A binder for this site on the DUF1844 domain-containing protein from a Vulcanimicrobiota bacterium faces a mixed surface. Its helices place leucines and methionines close to acidic side chains, and a polar loop runs alongside. The problem is to cover the nonpolar groups without stranding the charges away from water.

Target sequence: MPTVDRMLLEIITTLMLSAHAYLGESPERAADPPSAEIAIDVASVAFERVKERLSSDERLALVQMLTDIRLLYVRKRDA

Starting antibody Fv: VH: QVQLQESGPGLVKPSETLSLTCSISGVSGSPYPYSWIRQSPGKGLEWIGYIFDGEIITYNPSLKSRLTISVDTSKNQFSLKITSVTAADTAVYYCASHEVSVFFPFKYWGQGTPVTVSS VL: EIVLTQSPATLSVSPGGRASLSCRASQSVYNPSSWYQQKPGQAPRLVIYGTSNLATDISPRFSGSRSGTDFNLTISRMQSGDFAVYFCQQNSNFQITFGQGTKLEIK

Structure prediction before any mutation:
Amino acid sequence: MPTVDRMLLEIITTLMLSAHAYLGESPERAADPPSAEIAIDVASVAFERVKERLSSDERLALVQMLTDIRLLYVRKRDA
Amino acid sequence: QVQLQESGPGLVKPSETLSLTCSISGVSGSPYPYSWIRQSPGKGLEWIGYIFDGEIITYNPSLKSRLTISVDTSKNQFSLKITSVTAADTAVYYCASHEVSVFFPFKYWGQGTPVTVSS
Amino acid sequence: EIVLTQSPATLSVSPGGRASLSCRASQSVYNPSSWYQQKPGQAPRLVIYGTSNLATDISPRFSGSRSGTDFNLTISRMQSGDFAVYFCQQNSNFQITFGQGTKLEIK
Repeated sequence: MPTVDRMLLEIITTLMLSAHAYLGESPERAADPPSAEIAIDVASVAFERVKERLSSDERLALVQMLTDIRLLYVRKRDA
Repeated sequence: QVQLQESGPGLVKPSETLSLTCSISGVSGSPYPYSWIRQSPGKGLEWIGYIFDGEIITYNPSLKSRLTISVDTSKNQFSLKITSVTAADTAVYYCASHEVSVFFPFKYWGQGTPVTVSS
Repeated sequence: EIVLTQSPATLSVSPGGRASLSCRASQSVYNPSSWYQQKPGQAPRLVIYGTSNLATDISPRFSGSRSGTDFNLTISRMQSGDFAVYFCQQNSNFQITFGQGTKLEIK
């Protein structure tokens, strides 16, 4: 049985993959920036609650992933 | 434990469509992303795209105008199509599954299927 | 796109020796690397993920490390099964790229 930490890591990762697709990076899905914003917001909150329990490598990777998706969101919003 | 197997024609004519299927077997309790990866002579490994949760697809940007990845959940299969193929698409094609983690390692690989694009 | 450049292209090592393989990213990345071993006629096999974590059933003779944009794979006490091609991988910005490979061959 996975720990809650492992479940939250999976949820955060899943939300980031979904946000990427909502921002028009998936050809089978029309862009949906409001849904991307929700996914990013929830992933951010989940990350803040779990980050002290993650390894340093996991934490750095999630910070980078969140940074990348936030920059993409701003570009798509402002375009 | 997940097992993956590629299938499809080994020879495709230029300008036609390459079509491959990956059959997935074994039990997974998590929604693993699945990828297509190819390896051409002299070019090494090239990621083509993944599908996650049966619906969420991301393609390699350099190829995406020619790519379709799709899933048949009733057969536990996912497929790759590449349109307008050239000799540059000659490669061994793998399907692989990621572990759901921020590192995205390719944990399970199919055996690979060689595809040649030739007249 | 982040390009991964592996060096050397070919490395010759005597059995029992130590191999050190390098993978450099073209720009600053925080994402850890993964490493794969591939023998002729076989699919790649995961050996290291997240920079330094051993994959399942991989000998602790394999180790990984990072310094800035440089990632290293070290194999101590080389055995016959370790002679193969090795690839590094990264996944920054939702894109997956591999290095071109380092061939590790018997000296």

All structures and outcomes here come from computation, and none reflects a measured affinity. Residues are numbered sequentially along each chain, without an antibody numbering scheme. Binder residues carry VH or VL, and the rest are the target's. Each variant is compared with the parent, the best design up to that point.

## VH F52E and VL Y30T

Predicted binding is much weaker with VH F52E/VL Y30T. In the parent, VH F52 rests on T14 and L17, and VL Y30 lies against Q64. The variant cannot be placed reliably, so its contacts are unknown. A carboxylate beside a leucine and the loss of two rings are both plausible costs.

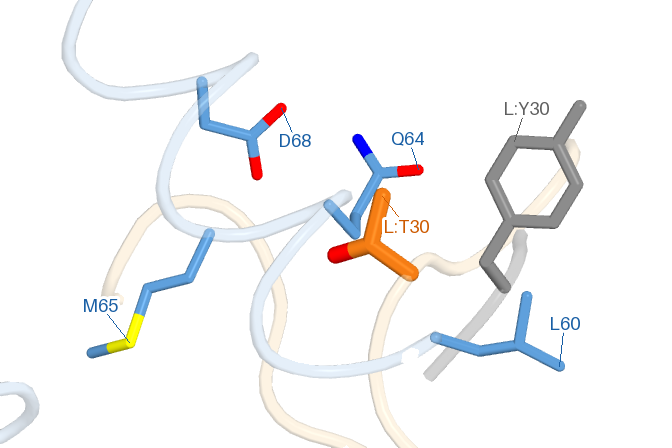
VL Y30T near L60, Q64, M65 and D68, overlaid on the parent's pose, with the old side chain gray, the new orange and target residues blue. Throughout, dashed lines are the polar contacts of just the one model drawn; the text goes by what most predictions agree on, which may be fewer bonds.

## VH I56D and VL N31D

VH I56D/VL N31D is predicted to destabilize the complex severely. The original residues touch S18 and Q64, respectively, but no dependable pose emerges for the aspartates. Adding two negative charges against an already acidic surface may be the trouble.

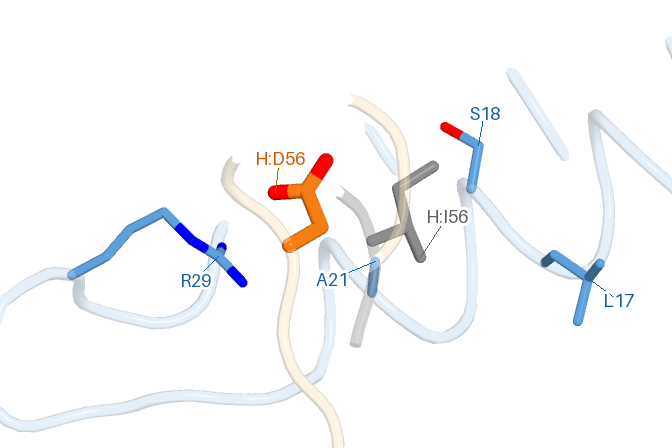
VH I56D with L17, S18, A21 and R29.

## VH I56G and VH Y59W

With VH I56G/Y59W, predicted binding is weaker. The glycine gives up S18 and only grazes S26. The tryptophan leaves P27, hydrogen-bonds to H20 and reaches L23, G24, L72 and K76. The binder shifts, breaking the VH I57 backbone hydrogen bond to S26, and the new contacts apparently fail to compensate.

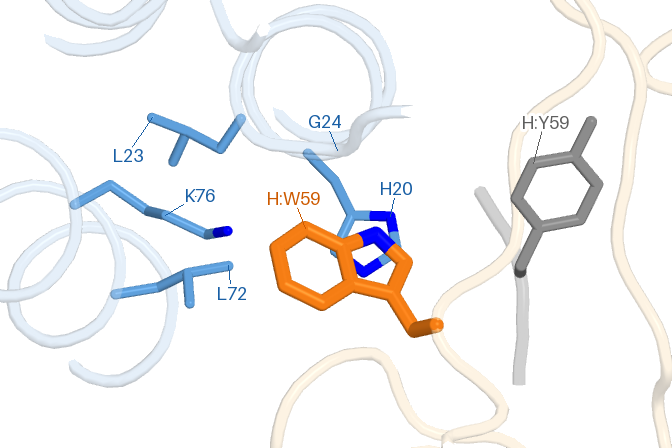
VH Y59W with H20, L23, G24, L72 and K76, the parent overlaid on the new pose.

## VH Y50I and VL F94L

VH Y50I/VL F94L leaves predicted binding essentially unchanged, and the parent stays. VH I50 loses hold of L17, while VL L94 keeps L17 and H20 but drops M16, M65 and I69. VH I57 moves from the target loop onto L17, which may partly offset the losses.

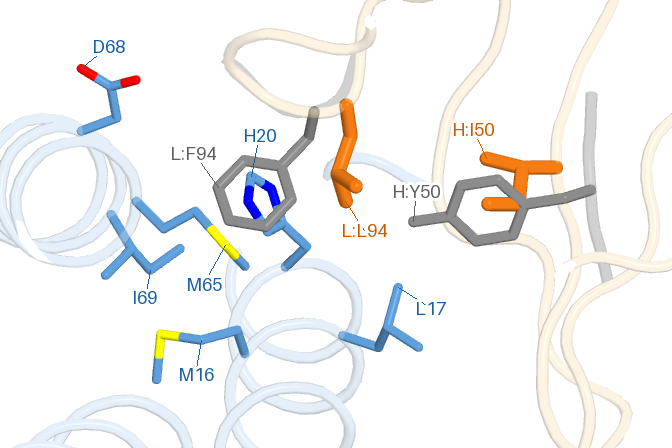
VL F94L and VH Y50I with M16, L17, H20, M65, D68 and I69.

## VH F52L and VH V100A

The pair VH F52L/V100A is predicted to destabilize the complex. In CDR-H2, the leucine meets S18 instead of T14 and L17. In CDR-H3, the alanine sits against E10, which valine only brushed. Losing the ring's broad cover of L17 is a plausible cause, though neither swap is tested alone.

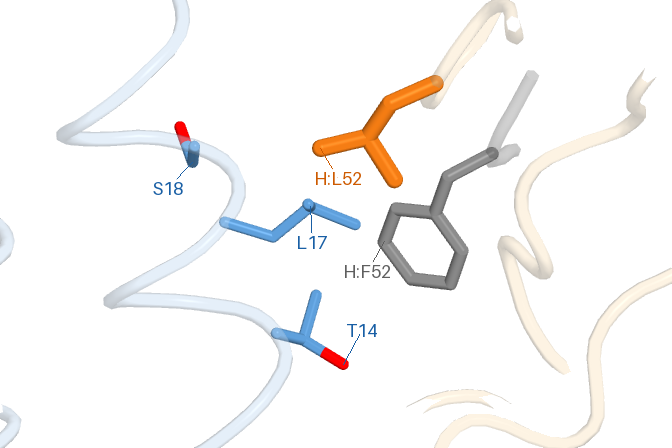
VH F52L with T14, L17 and S18.

## VH S30Y and VL P32L

Predicted binding becomes far weaker with VH S30Y/VL P32L. VH S30 has no lasting target contact in the parent, whereas VL P32 leans on D57. Removing the proline might loosen CDR-L1, but without a credible pose the cause stays open.

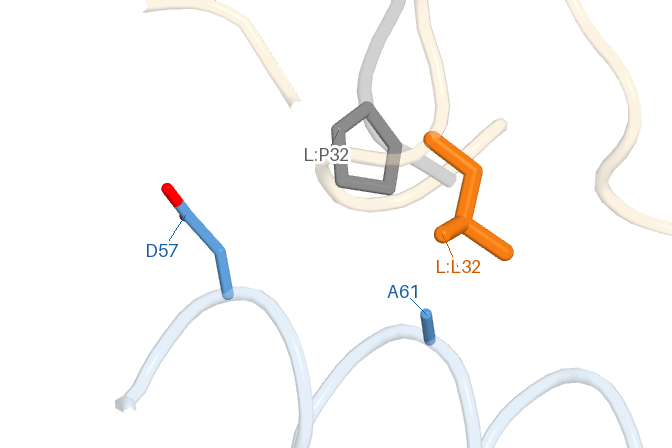
VL P32L near D57 and A61, overlaid on the parent's pose.

## VH I57V and VL S92R

VH I57V/VL S92R is predicted to stabilize the complex and becomes the parent. The valine releases E28 but retains the backbone hydrogen bond to S26. The arginine forms a salt bridge with D68, which serine scarcely reached, although VL N93 loses its backbone bond to that residue. Charge pairing is an appealing explanation, but VH V102 also gains a backbone bond to T13.

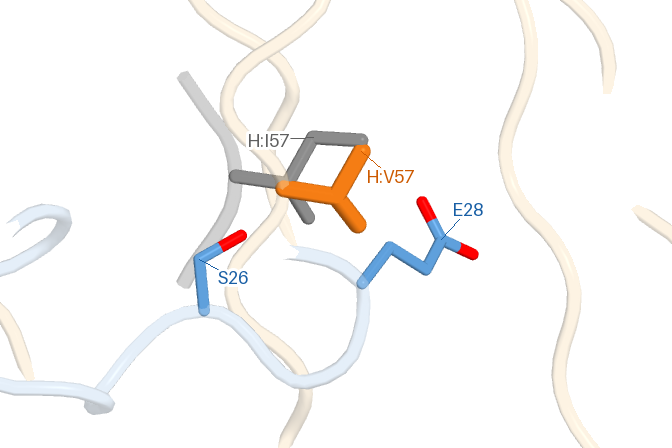
VH I57V with S26 and E28.

## VH Y59G and VL R92W

For VH Y59G/VL R92W, predicted binding is much weaker, and the model finds no convincing pose. Glycine lacks the ring that rested on P27, and tryptophan cannot form the salt bridge to D68. Either loss could matter.

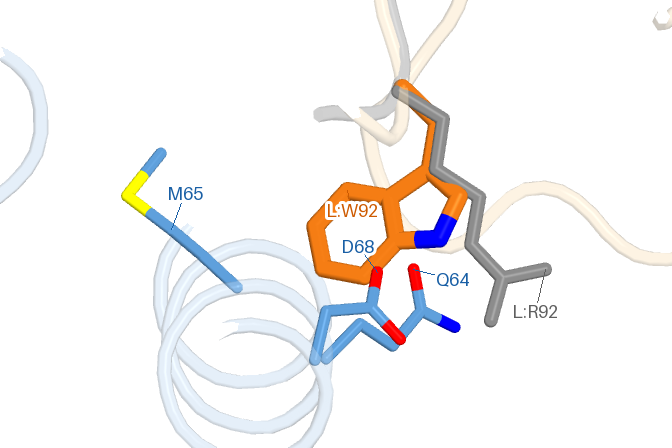
VL R92W near Q64, M65 and D68, overlaid on the parent's pose.

## VL Y30W and VL G50D

VL Y30W/G50D is predicted to destabilize the complex. The tryptophan extends the contact with Q64 to M65, D68 and I69, and hydrogen-bonds to D68. However, the aspartate puts a negative charge near E58, where glycine only skimmed D57, and VH F103 loses E58. Repulsion may outweigh the added packing.

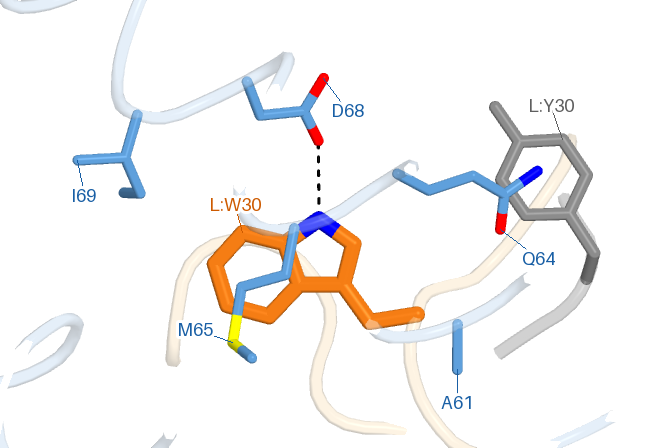
VL Y30W with A61, Q64, M65, D68 and I69, the parent overlaid on the new pose.

## VH F52H and VH I56V

Predicted binding is weaker for VH F52H/I56V. The more polar histidine keeps L17 but loses T14. As the pose shifts, the valine leaves A21 for P27 and E28, making backbone bonds to S26 and E28, while VH V57 loses its bond to S26. The rearrangement obscures each swap's role.

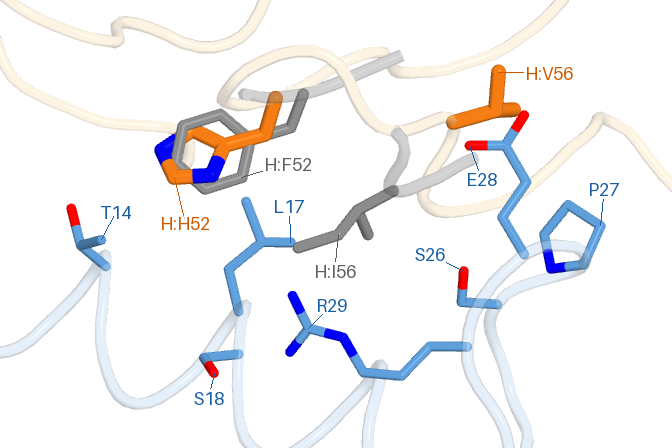
VH I56V and F52H with T14, L17, S18, S26, P27, E28 and R29.

## VH V102T and VH F103R

VH V102T/F103R is predicted to destabilize the complex greatly, leaving no trustworthy pose. In the parent, VH V102 nestles among L9, A61, L62 and M65, and VH F103 covers D57 and E58. Arginine might seem suited to those acids, but it replaces a ring while threonine brings a hydroxyl into a greasy patch.

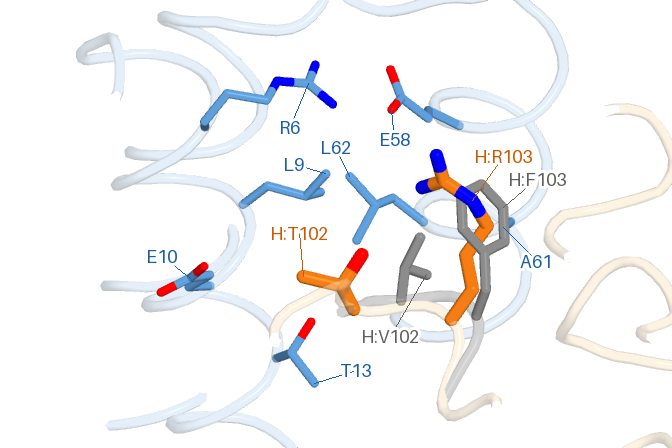
VH V102T and F103R near R6, L9, E10, T13, E58, A61 and L62, overlaid on the parent's pose.

## VH P33I and VL T51V

Predicted binding is stronger with VH P33I/VL T51V, which is carried forward. Both positions go from glancing contact to real packing, the isoleucine on L17 and the valine on D57. VH P31 also reaches E10. A closer fit seems to outweigh what CDR-H3 loses at L9, T13 and L17.

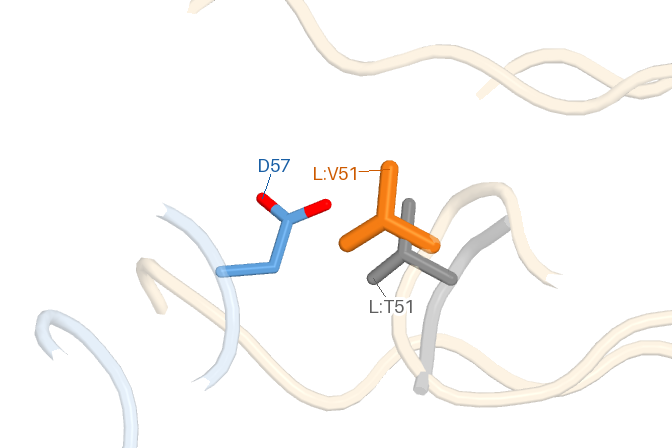
VL T51V with D57.

## VH G54P and VH I56V

VH G54P/I56V is predicted to stabilize the complex and takes over as parent. The proline just reaches E28, where glycine had no steady contact. The valine keeps A21 and trades S18 and R29 for L17, while VH E55 gains R29 and a backbone bond to S26. Proline may favor this CDR-H2 shape. VH I56V also appeared in a weaker variant, so its value may depend on its neighbors.

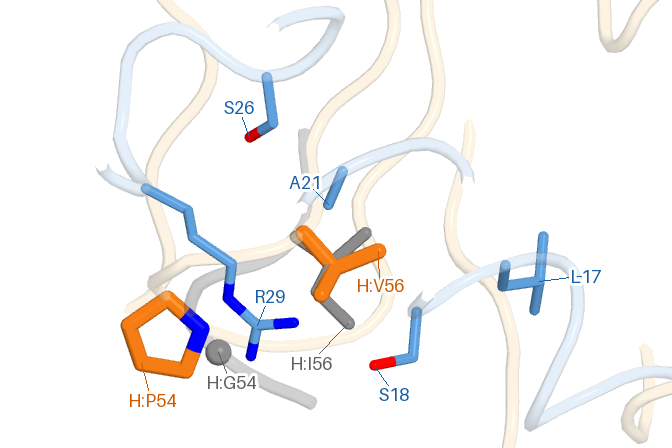
VH I56V and G54P with L17, S18, A21, S26 and R29.

## VH F52L and VH V102I

With VH F52L/V102I, predicted binding is weaker. Leucine makes only faint contact with T14 and L17, which the ring covered. Isoleucine keeps L62 and M65 but exchanges A61 for T13, and VH E55 loses its bond to S26. This second setback involving VH F52L suggests that the ring fits better.

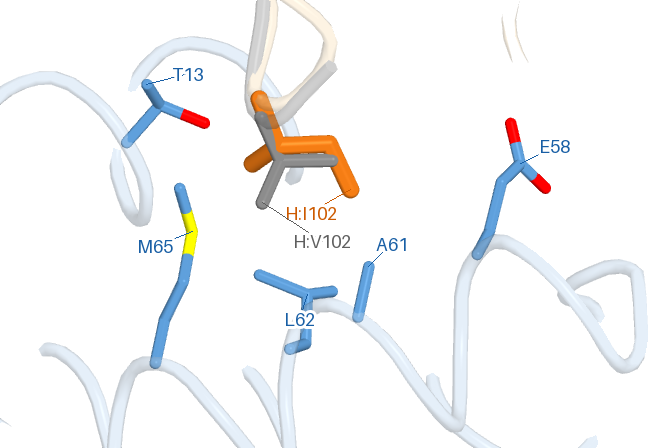
VH V102I with T13, E58, A61, L62 and M65.

## VH Y50L and VL N93S

VH Y50L/VL N93S is predicted to destabilize the complex. Leucine still meets L17, like the tyrosine. Serine hydrogen-bonds to D68 but lacks the asparagine's packing and backbone bond there, and contacts elsewhere with E10, H20 and A61 lapse. Since VH Y50I was tolerated in an earlier pair, the serine is a suspect, though an unproven one.

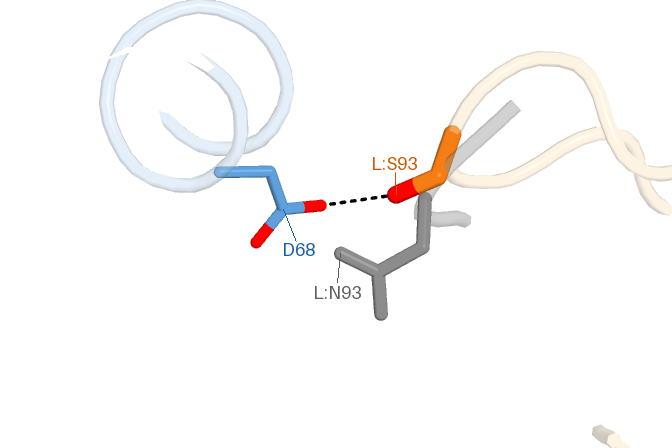
VL N93S with D68.

## VH E55D and VH V102N

Predicted binding is weaker with VH E55D/V102N. The shorter aspartate keeps the backbone bond to S26 but loses the salt bridge to R29. The asparagine no longer holds A61, L62 or M65, probably because an amide is a poor match for that nonpolar patch.

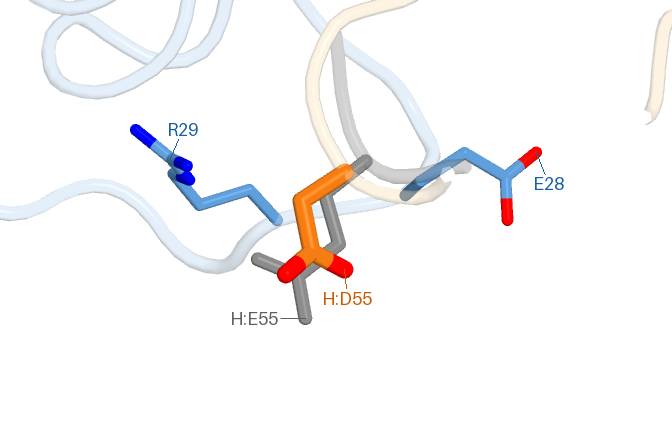
VH E55D with E28 and R29.

## The resulting design

The best design combines VH P33I/G54P/I56V/I57V with VL T51V/S92R. Its modelled interface is confident, and its predicted binding is much stronger than that of the starting Fv.

Final sequence: VH: QVQLQESGPGLVKPSETLSLTCSISGVSGSPYIYSWIRQSPGKGLEWIGYIFDPEVVTYNPSLKSRLTISVDTSKNQFSLKITSVTAADTAVYYCASHEVSVFFPFKYWGQGTPVTVSS VL: EIVLTQSPATLSVSPGGRASLSCRASQSVYNPSSWYQQKPGQAPRLVIYGVSNLATDISPRFSGSRSGTDFNLTISRMQSGDFAVYFCQQNRNFQITFGQGTKLEIK

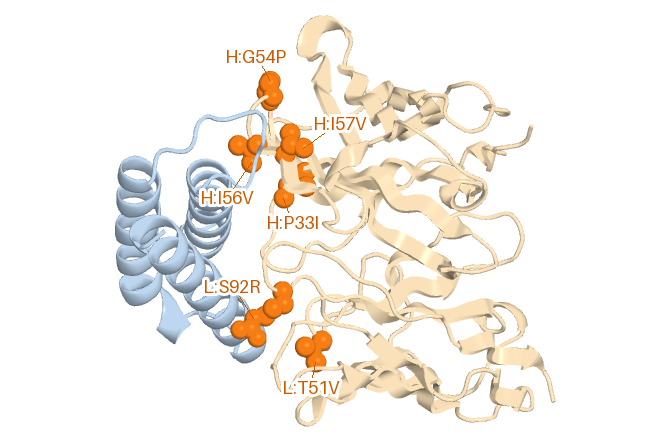
The whole final complex, with the target pale blue, the binder pale orange and side chains changed from the start as orange spheres.

## What the target wants

The predictions favor nonpolar cover around L17, supplied by VH I33, Y50, F52 and V56 and VL F94. Phenylalanine is preferred at VH 52, while VH 50 and VL 94 tolerate aliphatic residues in one pairing. A small hydrophobe at VH 102 suits A61, L62 and M65, with VH F103 and VL V51 packing beside D57.

At the edges, the models favor long, oppositely charged partners: VL R92 for D68 and VH E55 for R29. They also favor backbone hydrogen bonds from CDR-H2 to S26 and from VL N93 to D68, and retaining VH Y59 on P27 and VL Y30 at Q64.

The predictions argue against new acids near D57 and E58, polar residues at VH 52 or 102, and bulk that adds contacts while displacing the binder. Because every swap comes paired with another, these single-position preferences remain inferences.